Mutating a minibinder against holo-[acyl-carrier-protein] synthase

The target is holo-[acyl-carrier-protein] synthase from Coriobacteriia, or possibly one domain of it: MARAGIGVDMLEIARMRRAMERHPSILRRTFTEEECAYCETTARPAEHYAARFAAREAVLKALGTGFSDGIGMKDVSVGRGDDGRPRVVLMRRAAELAQAQGVQEVVLSLSHTREVAVANAVAVTQDVRPQVDDVPDPAREMQASFREARSVIDELERLQDGIMDILDSDTPSQEQTASAPASGDAMGE

The starting binder: SSYEEAFKIVEEALKAGDKDLEVYLEYILEIAEKLGLPQEAIDYFKEDIKIYKELKEEDPELYKRFTKFGKEDAKKFLKEIKEKLKKLLSQ

Predicted structure:
Amino acid sequence: MARAGIGVDMLEIARMRRAMERHPSILRRTFTEEECAYCETTARPAEHYAARFAAREAVLKALGTGFSDGIGMKDVSVGRGDDGRPRVVLMRRAAELAQAQGVQEVVLSLSHTREVAVANAVAVTQDVRPQVDDVPDPAREMQASFREARSVIDELERLQDGIMDILDSDTPSQEQTASAPASGDAMGE
Amino acid sequence: SSYEEAFKIVEEALKAGDKDLEVYLEYILEIAEKLGLPQEAIDYFKEDIKIYKELKEEDPELYKRFTKFGKEDAKKFLKEIKEKLKKLLSQ
């Protein structure tokens, strides 16, 4: 029996426009390079940015994920197919969760009025697979997604890796103190 | 002893209660500074914190949408740092 998750979200375009005008660098920290490149070619970039921001929320709702599942801002993004239509790109934790749920595809529809951007997402499982053969090179799409700048969570992960590398490299096996605190917290809490 | 100073910062962060993401990021950044991470990485991340602080004042609802995925990860990371520092300091 096929299953499909559905998500809808929206964002007022004026709110996105104000944020990007006051903090231009937030765009490159929130959206992928590919997303920024496309949006900046349009007549009204704020509309397209707002739609892509709403798309992230709609996709996550369709996947049924919680907000605290460790998904980074850029782990869900909107690419473009060869036909120029929007296409969902899942990376890292978002891709893992989709795979664990058996999701084969997330179908996205973007629209907007002059005031509001709207995104609709449908997560399609194995038995409900639309006839979509406009993806000629999935590996290239995946590699392009990996080259993009990280979100706030990705920047945290880079800082985390640096800290952990230092701590791990400086953990000598020299003599430990005999009176060290009880260390048996492998199961303790 | 940079490890002892970092450990105190971790304990303070975990005792702070429920805070917004940028507060946890400030603690983590302070730890990174004590441990000697490269300055350019630290400076890049400082800019992110500044942007989120300003957005929080300007549009709190949009701020929450921009930052909603990071708070629990930051708290989880602080716990991991604490455990590793505890092992190093017990030597």

All structures and binding outcomes here are computer predictions, not measurements.

Q: What happens when the binder has serine in place of Leu55 and methionine in place of Ile81?

A: Leu55 grazes target Ala19, His23 and Ile26, while Ile81 rests on target Ile163. The predicted effect is negative, so the starting design remains the current lead. The variant cannot be placed reliably on the target. Serine may remove useful nonpolar bulk, though either mutation could be responsible.

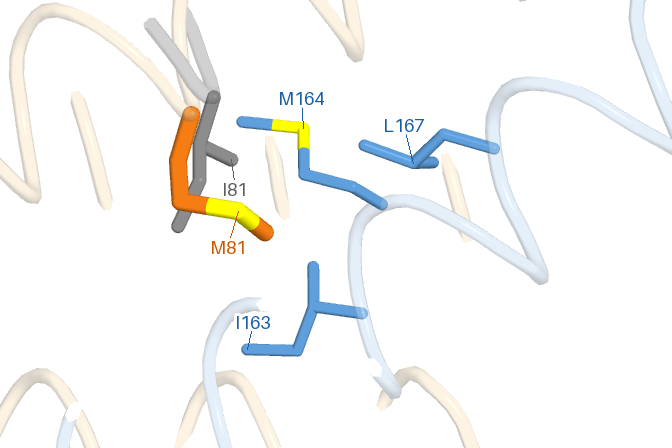
Methionine in place of Ile81, overlaid on the earlier pose, with the old side chain gray, the new one orange and target Ile163, Met164 and Leu167 blue. Here and below, any dashes link polar atoms that lie close in one sampled model; the description keeps to bonds found in a majority of the models.

Q: What about methionine in place of Leu37, threonine in place of Tyr44 and serine in place of Asp48?

A: Leu37, in a loop, lies against target Leu159, Gly162, Ile163 and Ile166. Tyr44 touches target Glu155, and Asp48 forms a salt bridge with target Arg29. The modelled interaction gets weaker. The new contacts are uncertain, but serine cannot supply the charge that pairs with Arg29, which may contribute.

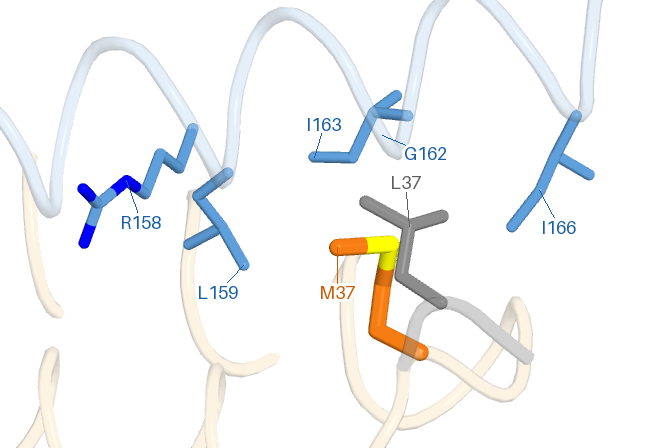
Methionine in place of Leu37, with target Leu159, Ile163 and Ile166.

Q: How does the binder fare with glutamine in place of Glu61 and asparagine in place of Arg65?

A: Both sit in the fourth helix. Glu61 pairs with target Arg15, while Arg65 pairs with target Asp9, hydrogen-bonds to the target's Met10 backbone and leans on its Phe53. The variant is computed to be unfavorable. No dependable pose emerges, but neutralizing two salt bridges is a plausible cause.

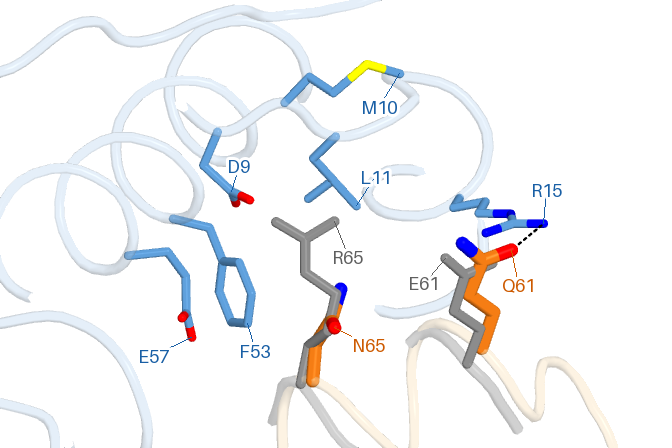
Glutamine in place of Glu61 and asparagine in place of Arg65, with target Asp9, Met10 and Arg15.

Q: And isoleucine in place of Arg65, with glutamate in place of Asp73?

A: Arg65 reaches target Asp9, Met10 and Phe53, whereas Asp73 only brushes target Ile153, Leu156 and Gln160. This pair is predicted to be severely damaging, and its placement is unresolved. Isoleucine lacks arginine's reach and charge, although lengthening residue 73 may also hurt.

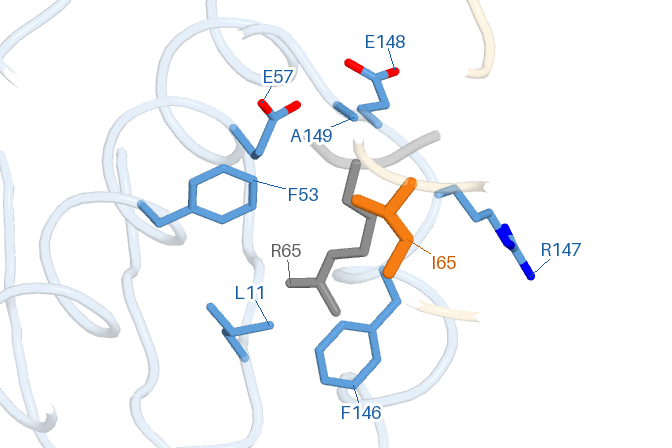
Isoleucine in place of Arg65, with target Leu11, Phe53 and Glu57.

Q: What comes of phenylalanine in place of both Asp48 and Lys84?

A: Asp48 pairs with target Arg29, and Lys84 lies along target Met164 and Leu167 while pairing with target Asp168. The predicted effect is negative. Where the rings settle is unclear, but they presumably fail to repay two lost salt bridges.

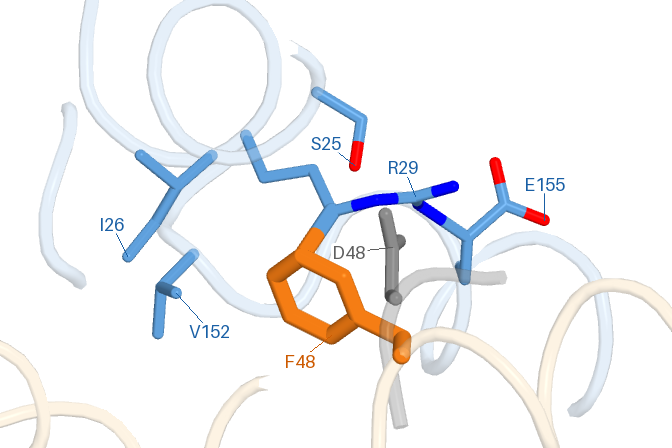
Phenylalanine in place of Asp48, with target Arg29 and Glu155.

Q: What do valine in place of Tyr44 and tryptophan in place of Tyr52 do?

A: In the third helix, Tyr44 meets target Glu155, and Tyr52 has no lasting target partner. The modelled interaction weakens. Without a trustworthy pose, contacts cannot explain why, though valine generally suits helices poorly.

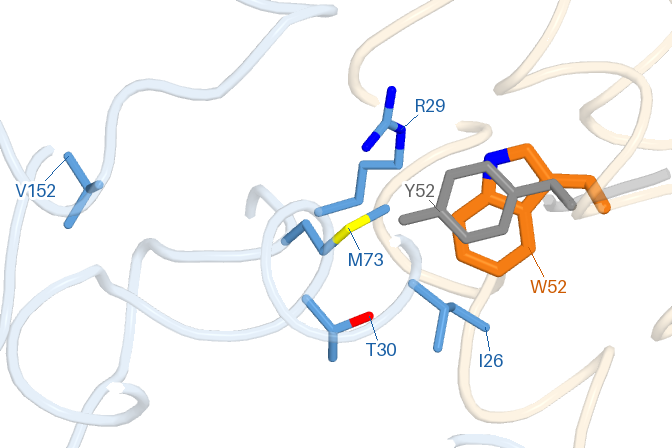
Tryptophan in place of Tyr52, with target Ile26, Arg29 and Thr30.

Q: How about serine in place of Glu47 with phenylalanine in place of Asp48?

A: Glu47 skims target Ser25, next to the bridge between Asp48 and target Arg29. The combination is computed to be unfavorable, with no reliable placement. Every variant lacking Asp48 falls behind, suggesting that its charge matters, but none changes it alone.

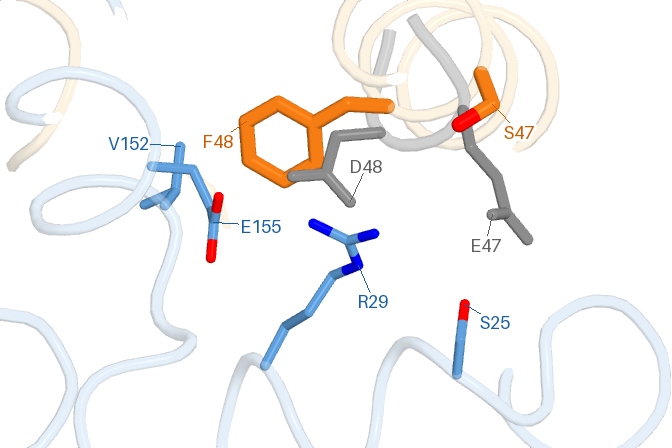
Serine in place of Glu47 and phenylalanine in place of Asp48, with target Ser25 and Arg29.

Q: What follows from methionine in place of Phe66, glutamine in place of Glu72 and arginine in place of Lys76?

A: Phe66 sits against target Met16, Ile26, Thr30 and Phe53, Glu72 touches target Ser68, and Lys76 has no steady partner. The predicted effect is positive, and this variant becomes the current lead. Met66 keeps those neighbors except Thr30, while Gln72 and Arg76 lightly touch the target loop around Asp69. Removing a negative charge near that aspartate may help, as may methionine's flexibility.

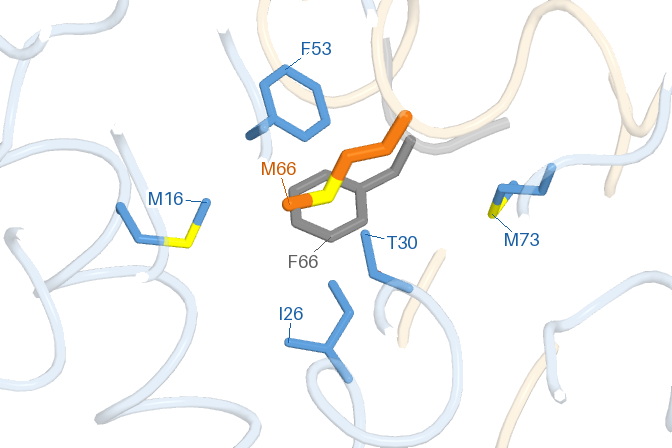
Methionine in place of Phe66, with target Met16, Ile26 and Phe53.

Q: What about valine in place of both Ala32 and Ala41?

A: Ala32 contacts target Leu159 and Ile163, and Ala41 just reaches that same leucine. The modelled interaction gets stronger, so both mutations are kept. In a shifted pose, Val41 presses on target Leu159, Val32 loses steady contact, and Gln72 hydrogen-bonds to the backbone of target Gly70. Binder Phe69 and Gln72 also meet target Ile71, so the benefit may come from reseating the whole binder.

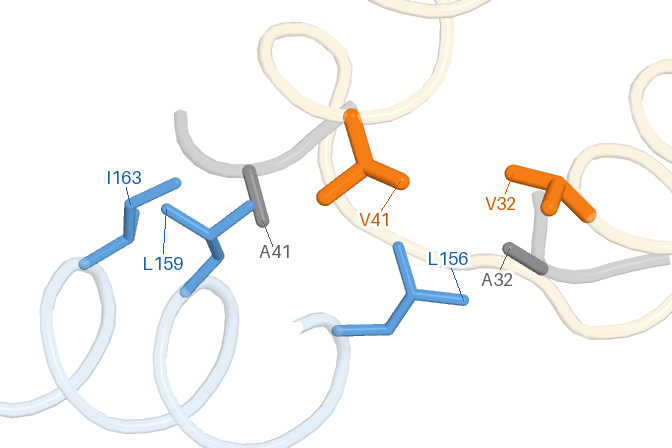
Valine in place of Ala32 and Ala41, with target Leu156, Leu159 and Ile163.

Q: What does phenylalanine in place of Glu80 do?

A: Glu80 makes only glancing contact with target Ile153. The mutation is predicted to be advantageous and joins the current lead. The ring lies against target Ile153 and Leu156, a nonpolar patch that probably suits it better than a carboxylate. The binder also moves, and its Arg76 gains a salt bridge to target Asp75.

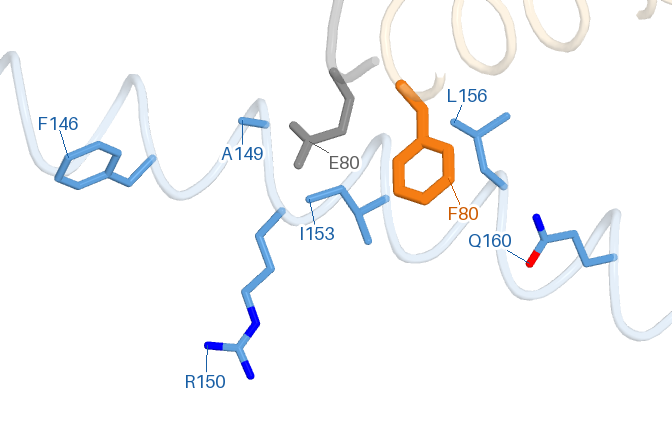
Phenylalanine in place of Glu80, with target Ile153 and Leu156.

Q: And phenylalanine in place of Leu37, with serine in place of Thr67?

A: In the current lead, neither original residue touches the target consistently. The variant is computed to be favorable, and both mutations carry forward. Phe37 reaches target Ile163, while Ser67 makes no steady contact. As the pose adjusts, binder Phe69 meets target Phe53 and binder Arg76 meets target Arg92, though some other packing is lost. The larger ring may span a gap that leucine leaves open, but its effect cannot be separated from serine's.

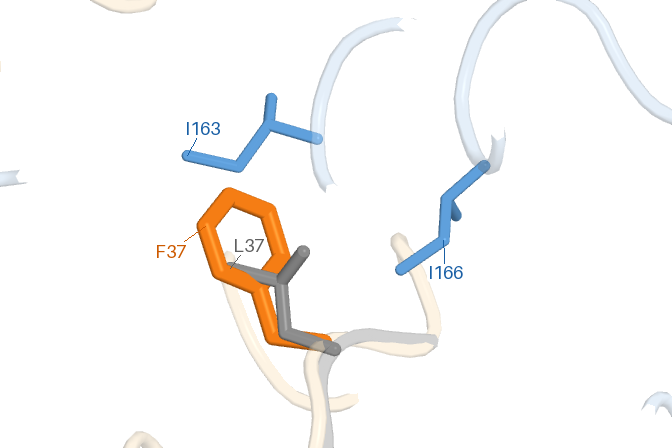
Phenylalanine in place of Leu37, with the old binder overlaid on the new pose beside target Ile163 and Ile166.

Q: How do tyrosine in place of Phe45 and alanine in place of Lys68 fare?

A: Phe45 now has no regular target contact, and Lys68 rests on target Phe67. The pair is predicted to be tolerated, with essentially no change, so the current lead stays. Ala68 still touches Phe67 in a shifted pose, suggesting that lysine's length and charge are dispensable here.

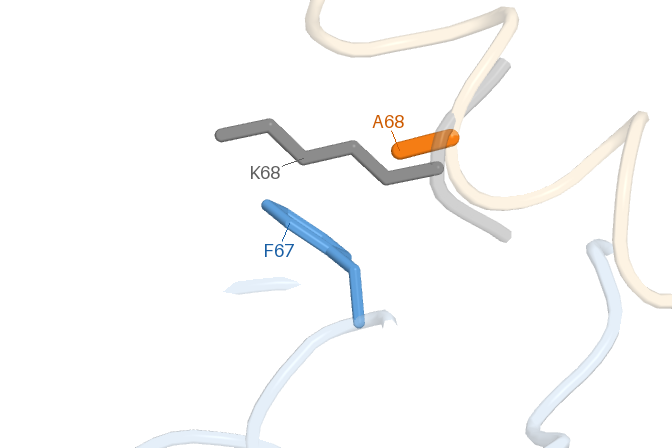
Alanine in place of Lys68, with target Phe67.

Q: What happens with aspartate in place of Gly36 and leucine in place of Asp73?

A: Gly36 is a loop residue without a steady partner. Asp73 now sits against target Gly72 and hydrogen-bonds to the backbone of target Met73, despite the like charge of target Asp75 nearby. The modelled interaction gets much weaker. Leu73 lies against target Glu155 instead, and the displaced binder loses contacts with target Phe53, Ile71 and Asp75. Leucine's inability to form that hydrogen bond is a likely cause, though replacing glycine could also strain the binder's loop.

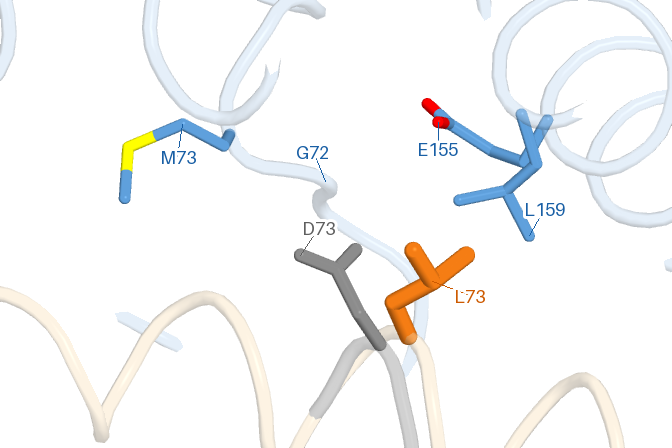
Leucine in place of Asp73, with target Gly72, Met73 and Glu155.

Q: What about leucine in place of Ile51 and proline in place of Asp73?

A: Ile51 nestles among target His23, Ser25, Ile26 and Arg29, and Asp73 bonds to the target's Met73 backbone. The predicted effect is strongly negative. Leu51 keeps most of those neighbors, but Pro73 merely grazes target Glu155 and Leu156. The pose shifts, and new salt bridges from binder Glu47 to target Arg28 and Arg29 apparently do not compensate. Proline is the likelier culprit, since it gives up the hydrogen bond and may distort the fourth helix.

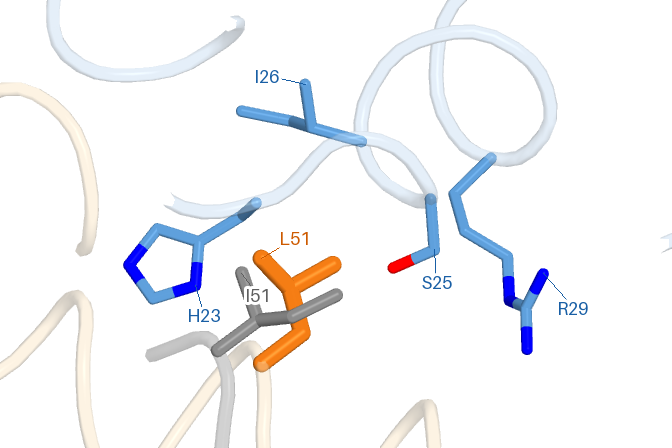
Leucine in place of Ile51, with target His23, Ser25, Ile26 and Arg29.

Q: What comes of glutamate in place of Val41, valine in place of Tyr44 and phenylalanine in place of Lys84?

A: Val41 has no stable contact by now, Tyr44 lies against target Arg29 with a backbone hydrogen bond to it, and Lys84 touches target Met164. The variant is computed to be unfavorable. In the altered pose, Glu41 approaches target Glu155, Phe84 meets target Leu156, and binder positions 44, 47 and 51 stop packing against Arg29. Charge repulsion and a looser hold on that arginine may both contribute.

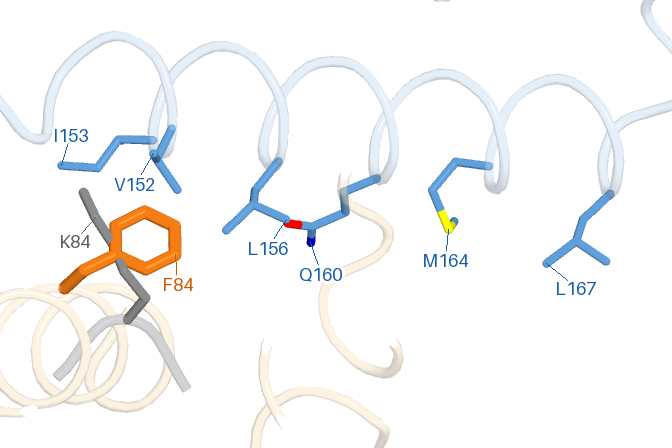
Phenylalanine in place of Lys84, with target Leu156, Met164 and Leu167.

Q: Which design is best overall?

A: It carries Val32, Phe37, Val41, Met66, Ser67, Gln72, Arg76 and Phe80. Its interface is confidently modelled, and its predicted interaction is far stronger than the starting binder's.

Its sequence: SSYEEAFKIVEEALKAGDKDLEVYLEYILEIVEKLGFPQEVIDYFKEDIKIYKELKEEDPELYKRMSKFGKQDAKRFLKFIKEKLKKLLSQ

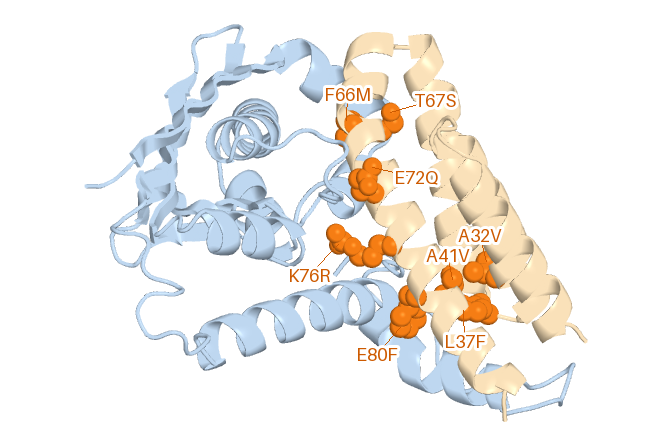
The final complex, with the target pale blue, the binder pale orange and side chains that differ from the start as orange spheres.

Q: What does this target want from a binder?

A: The predictions favor a fourth helix that surrounds a nonpolar center with polar contacts. Binder Met66 and Phe69 cover target Phe53 and Met73. On one side, a long, positive Arg65 pairs with target Asp9 and Glu57. On the other, Gln72, Asp73 and Arg76 engage the target loop from Gly70 to Asp75. In the third helix, the predictions favor aromatic Tyr44, acidic Asp48 and nonpolar Ile51 around target Arg29.

Larger nonpolar side chains at binder positions 32, 37, 41 and 80 accompany predicted gains. Only Phe80 is tested alone, and only Phe37 keeps a steady contact in the final model, so the others may act by positioning the binder. Positions 45 and 68 appear forgiving.

Although the evidence comes from combined mutations, the predictions argue against removing the charges at 48 and 65, shrinking Tyr44, putting an acid at 41 or phenylalanine at 84, and especially replacing Asp73 with glutamate, leucine or proline.